The target was an ArsR family transcriptional regulator from Tistrella. Its binding site lay mostly across β-strands, bordered by helices and loops.

Target sequence: MTERDLTDRMDPAAGRRLAILRILIDQDGAANESVIGTNLWALQYRGLASAPDTVRADLDHLRDAGLVRTDWYRGMVMGAEITPRGRLYLRRQVPAVPGVAYPLIGD

Starting binder, a 121-residue nanobody: QVQLQESGGGLEQPGGSLRLSCATSGVINRNYIMGWYRQAPGKQRELVATFFAFAYIDYADFVEGRFTISRDNAKNTVYLQMNGLRPEDTAVYYCHARKFRLFGRVGDDYWGQGTQVTVSS

Numbering is sequential along each chain rather than by an antibody scheme. All structures and changes in binding were computed, not measured. Each trial was made from and compared with the parent, the best design up to that point.

Trial 1 combined N31H, A53L and L102Y, one in each of the nanobody's binding loops (CDR1, CDR2 and CDR3), and ranked lower. In the parent, N31 hydrogen-bonded to the backbone of target A30 and N32, A53 rested against target V77, and L102 lay against target D71, G79, A80 and E81. The variant could not be placed reliably. Larger side chains may have crowded these sites, but no single mutation could be blamed.

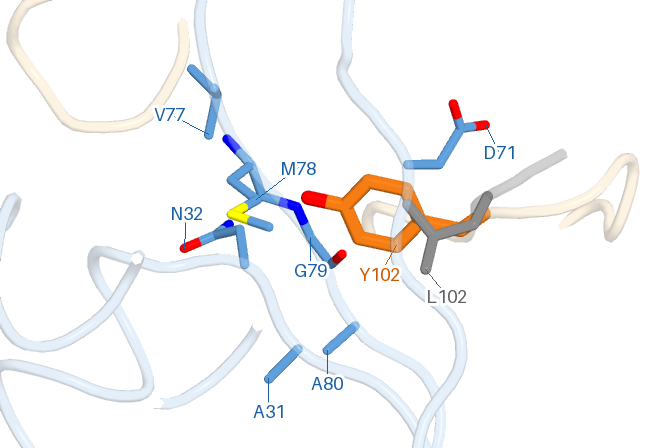
L102Y is shown with the old side chain in gray, the new in orange, and target residues including D71, G79 and A80 in blue. Only one of the repeated predictions is pictured each time, with dashes for its possible hydrogen bonds; the text follows the consensus of the predictions, so the two can differ.

Trial 2, F54A in CDR2, gave a better predicted binder and became the parent. The phenylalanine had only grazed target S34, whereas the alanine formed a backbone hydrogen bond to it. Binder R30 also gained a hydrogen bond to S34, although binder F100 lost contact with target A31. Removing a bulky, little-used ring probably let the loop settle closer.

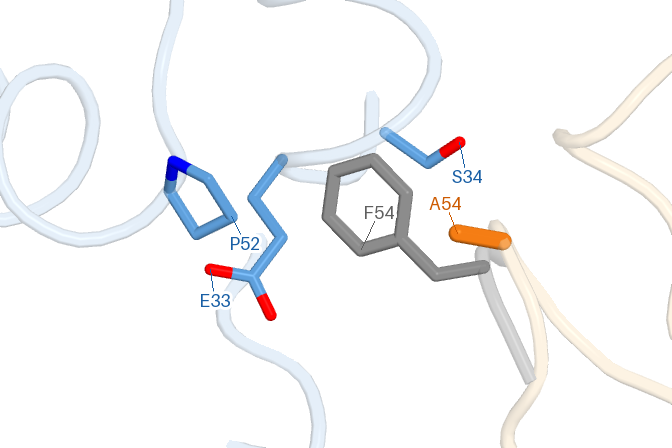
F54A is shown with target E33, S34 and P52.

In trial 3, Y56T in CDR2 ranked far lower. The tyrosine had spread across target Y73, R74, M76 and V77, and no dependable model of the complex emerged without it. In this parent, the short threonine probably left too much of that largely nonpolar patch uncovered.

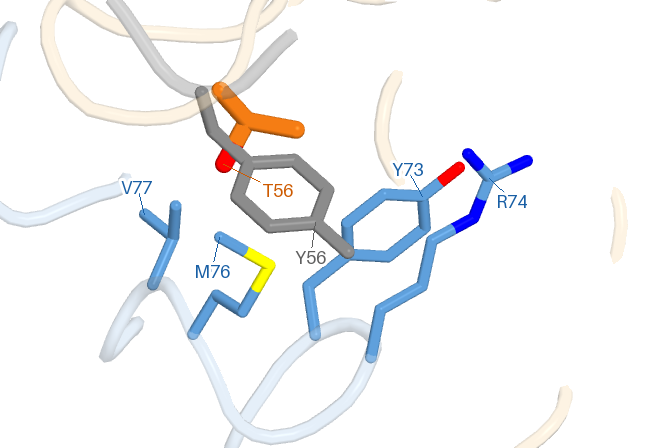
Y56T is shown with target Y73, R74, M76 and V77.

Trial 4 joined I33H in CDR1 with L102K and F103D in CDR3, producing a far poorer predicted binder. I33 had contacted target Y73, while L102 and F103 together covered target R69 to D71 and G79 to E81. The variant's placement was uncertain. Replacing hydrophobic side chains with polar or charged ones plausibly made the surface costlier to bury, though their effects were not separated.

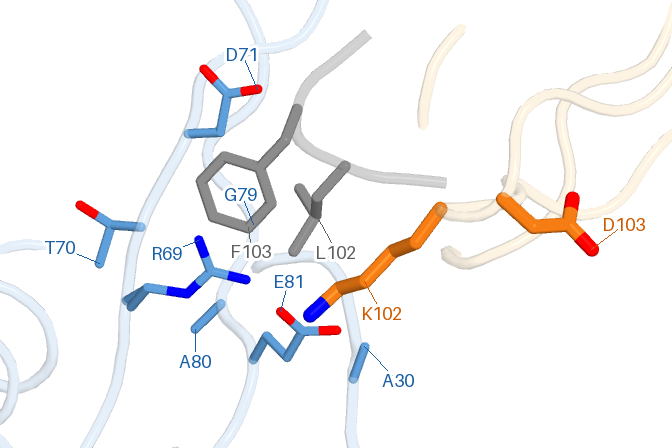
L102K and F103D are overlaid on the parent's pose, with target residues including R69, D71, G79 and E81.

G104L, the CDR3 mutation in trial 5, ranked lower. The glycine had made only marginal contact with target D71, and the variant had no reliable pose, so contacts did not explain the result. Glycine may have allowed a loop shape that leucine disfavors.

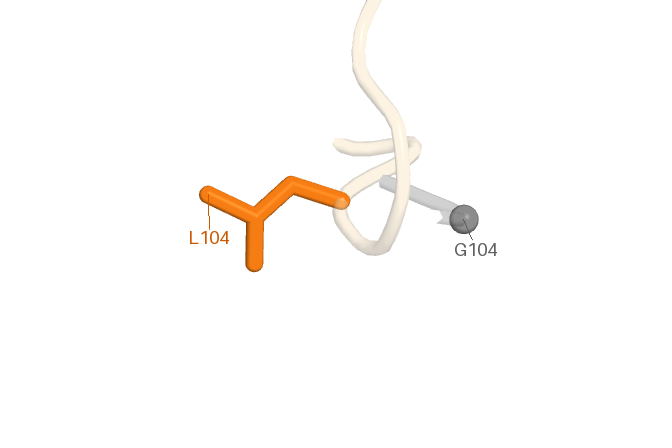
G104L is overlaid on the parent's pose, with no target residue close enough to draw.

Trial 6 introduced R30N in CDR1 and ranked about level with the parent, which was kept. The backbone hydrogen bond to target N32 survived, while the arginine's hydrogen bonds to target S34 and T38 disappeared. Those bonds apparently added little, as is common where water competes for polar groups.

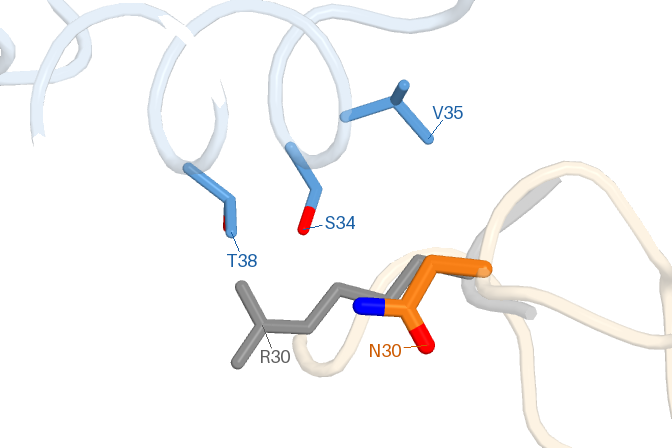
R30N is shown with target S34, V35 and T38.

With F100E in CDR3, trial 7 yielded a poorer predicted binder. The phenylalanine had sat among target N32, Y73 and G79, and the glutamate variant could not be positioned with confidence. This uncharged recess probably offered little to compensate for stripping water from a carboxylate.

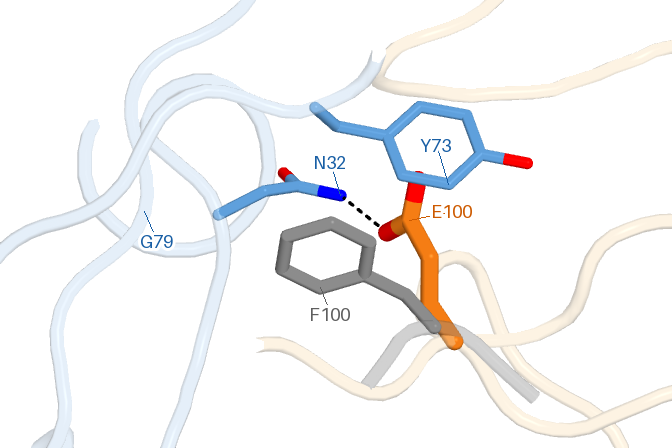
F100E is shown with target N32, Y73 and G79.

Trial 8, F52L in CDR2, left the ranking essentially unchanged and was not carried forward. The phenylalanine had contacted target N32, Y73 and V77, whereas the leucine met target R74. Binder Y56 also lost contact with target Y73 and R74, and binder L102 with target E81. A smaller hydrophobic residue seemed tolerable, although the contacts did not explain why these losses cost so little.

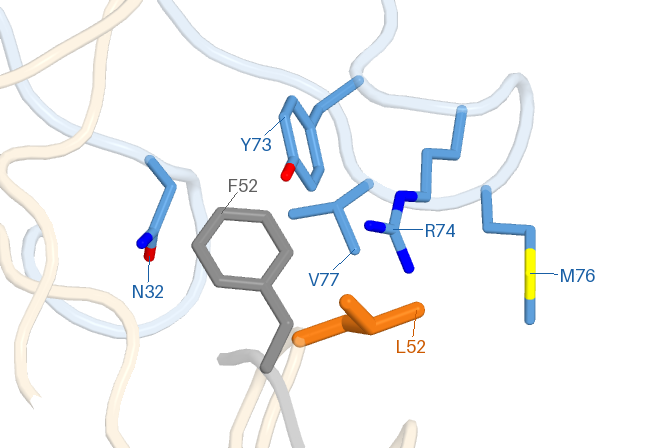
F52L is shown with target N32, Y73, R74, M76 and V77.

In trial 9, the CDR1 mutation I33T ranked lower. Isoleucine had leaned against target Y73, and the variant gave no trustworthy pose. Threonine is similarly branched but smaller and more polar, which suggested that nonpolar contact with the ring mattered.

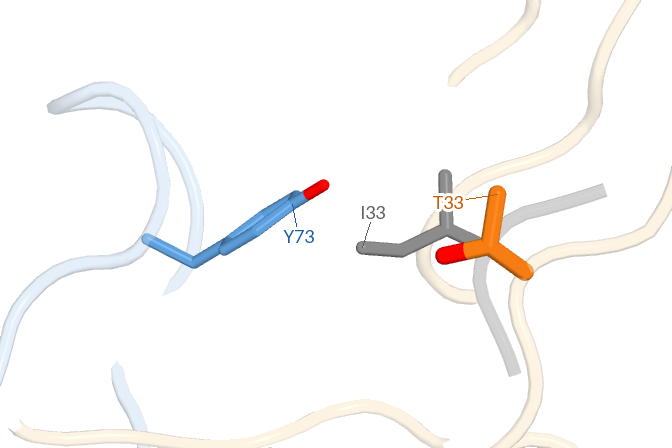
I33T is shown with target Y73.

Trial 10 tested R30D, which ranked about the same and did not replace the parent. Aspartate kept the backbone hydrogen bond to target N32 and a hydrogen bond to S34, losing the one to T38. Since even a charge reversal was tolerated, a positive charge seemed unnecessary here.

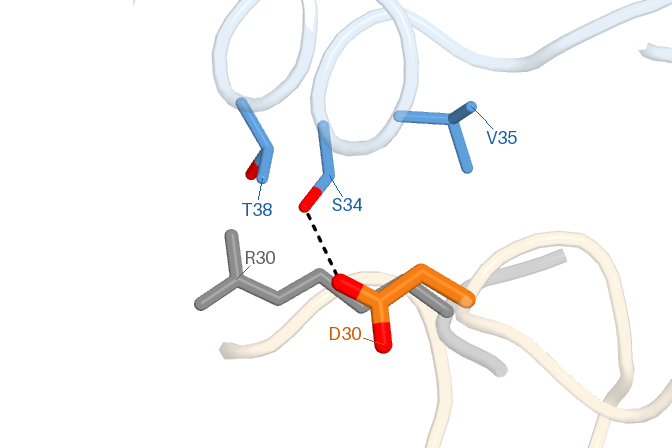
R30D is shown with target S34, V35 and T38.

Y56S made the trial 11 design a poorer predicted binder. Serine removed the ring that had covered target Y73, R74, M76 and V77, and the complex could not be modelled confidently. As with threonine, shortening this side chain alone probably left a gap.

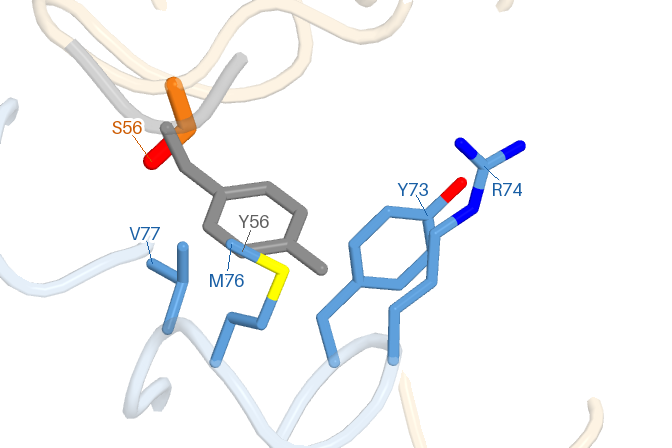
Y56S is shown with target Y73, R74, M76 and V77.

Trial 12 combined F52L, Y56T and F103T, ranked far higher and became the parent. L52 gave up target N32 but now spanned Y73, R74, M76 and V77, the patch formerly covered by binder Y56, while T56 retained only M76. F103 had lain along target R69 to D71, with a backbone hydrogen bond to D71, whereas T103 merely brushed target E81. Elsewhere, binder D58 gained contact with target M76, binder F100 with target A30, and binder R98 hydrogen-bonded to target Y73. Binder R30 lost its hydrogen bonds.

Alone, F52L had been neutral and Y56T strongly unfavorable. The smaller T56 may have made room for L52 to take over the patch. However, F103T was never tested alone, so the gain could be assigned only to the combination.

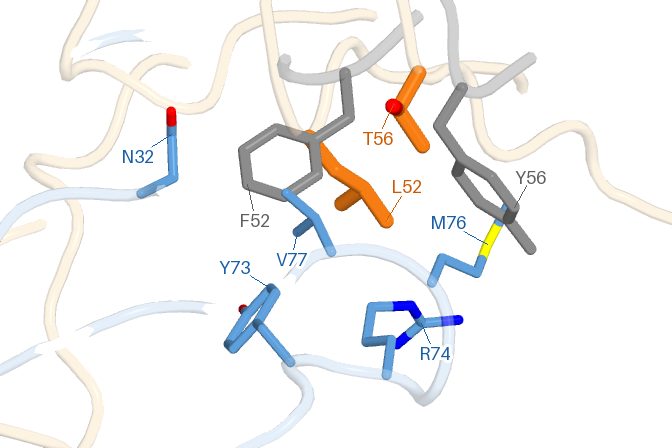
F52L and Y56T are shown with target N32, Y73, R74, M76 and V77.

Trial 13 applied R30N to this parent and gave a better predicted binder, which was carried forward. The arginine by now only skimmed target N32, V35 and T38, and asparagine restored the backbone hydrogen bond to N32. A previously neutral mutation probably helped because it now recovered a bond and had little to give up.

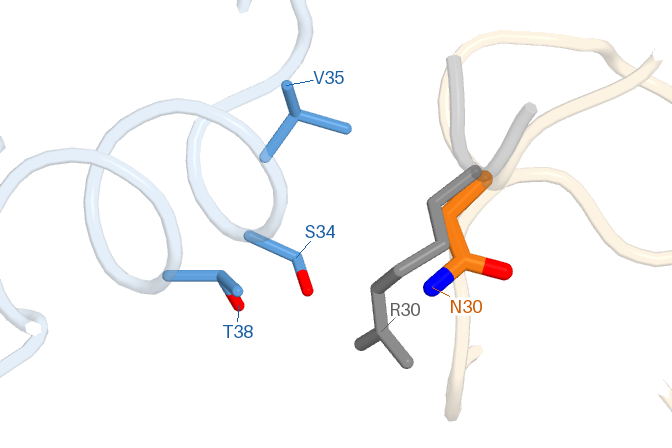
R30N is shown beside target S34, V35 and T38.

In trial 14, D58K in CDR2 with K99E and L102W in CDR3 ranked far lower. Binder D58 and K99 had formed salt bridges with target R74 and D28, respectively. L102 had fitted against target T70, D71 and G79 to E81, with a backbone hydrogen bond to E81. No reliable arrangement was found for the variant. Like-charge repulsion and crowding by tryptophan were both plausible causes, but could not be told apart.

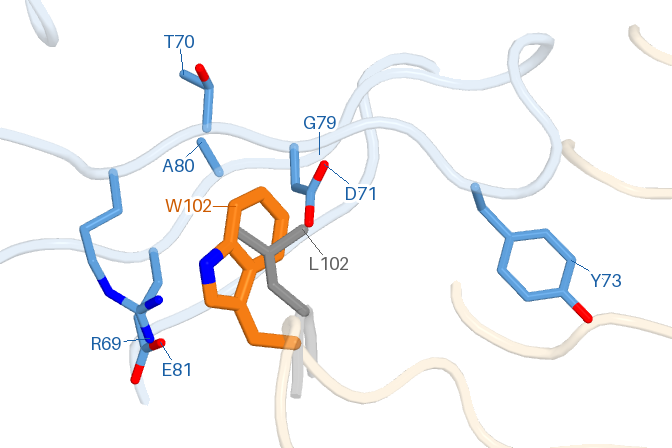
L102W is shown with target residues including T70, D71, G79, A80 and E81.

Trial 15, L52P, produced a far poorer predicted binder. Proline kept contact with target Y73 and V77 but lost R74 and M76. Its short ring probably could not cover the patch, and it may also have strained the CDR2 backbone.

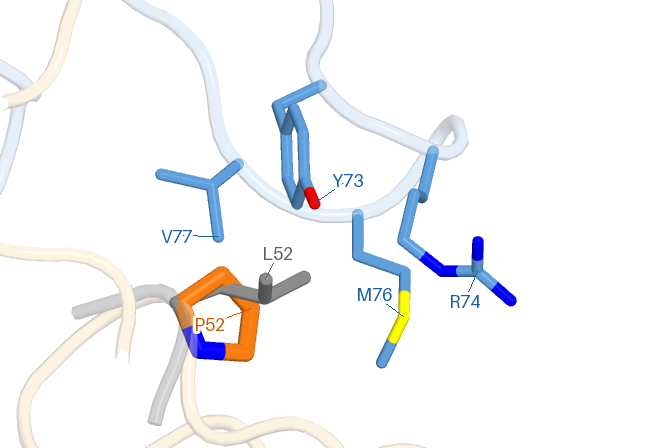
L52P is shown with target Y73, R74, M76 and V77.

F100Y in trial 16 ranked far lower. Tyrosine retained the contacts with target A30, A31, N32 and G79 but lost Y73. Binder L102 also lost its contact with target G79 and its backbone hydrogen bond to E81. The added hydroxyl apparently did not fit the recess, shifting the ring and the neighboring part of CDR3.

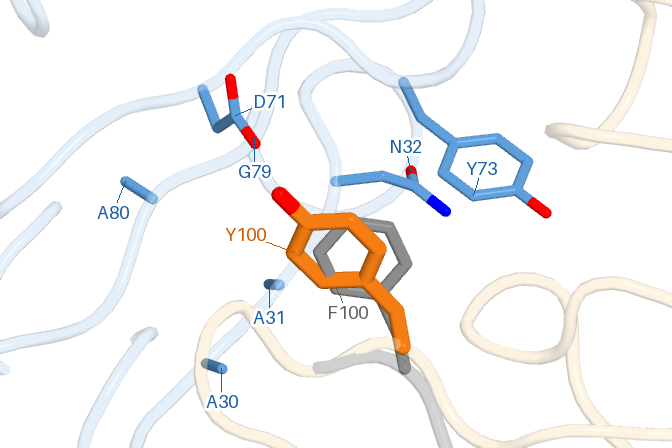
F100Y is shown with target residues including A30, A31, N32, Y73 and G79.

The best design overall came from trial 13 and carried R30N, F52L, F54A, Y56T and F103T. It was a far better predicted binder than the starting nanobody, with an interface modelled at moderate confidence.

Final sequence: QVQLQESGGGLEQPGGSLRLSCATSGVINNNYIMGWYRQAPGKQRELVATFLAAATIDYADFVEGRFTISRDNAKNTVYLQMNGLRPEDTAVYYCHARKFRLTGRVGDDYWGQGTQVTVSS

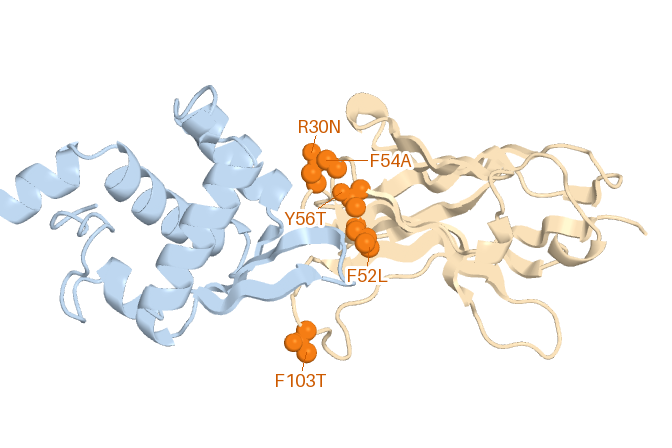
The final complex is shown with the target in pale blue, the binder in pale orange, and side chains that differ from the start as orange spheres.

Against this target, the predictions favored a close-fitting hydrophobic center. Binder F100 occupied the recess between target A30 to N32, Y73 and G79, binder I33 met Y73, and binder L102 lay between target D71 and E81. The target patch of Y73, R74, M76 and V77 called for nonpolar cover, supplied either by Y56 or, in the higher-ranked designs, by L52 in combination with T56 and T103.

Around that center, the predictions favored a small residue at binder position 54, glycine at 104 and, in the final setting, asparagine at 30. The best design also kept hydrogen bonds from N31 to the target backbone and complementary charges, with binder D58 facing target R74 and binder K99 and R101 facing target D28, although none of these was tested singly. The changes to avoid were polarity at 33, charge or a hydroxyl at 100, proline at 52, and shortening 56 on its own. Bulkier or charged residues at 102 and reversed salt-bridge charges also ranked lower, but were seen only in combinations.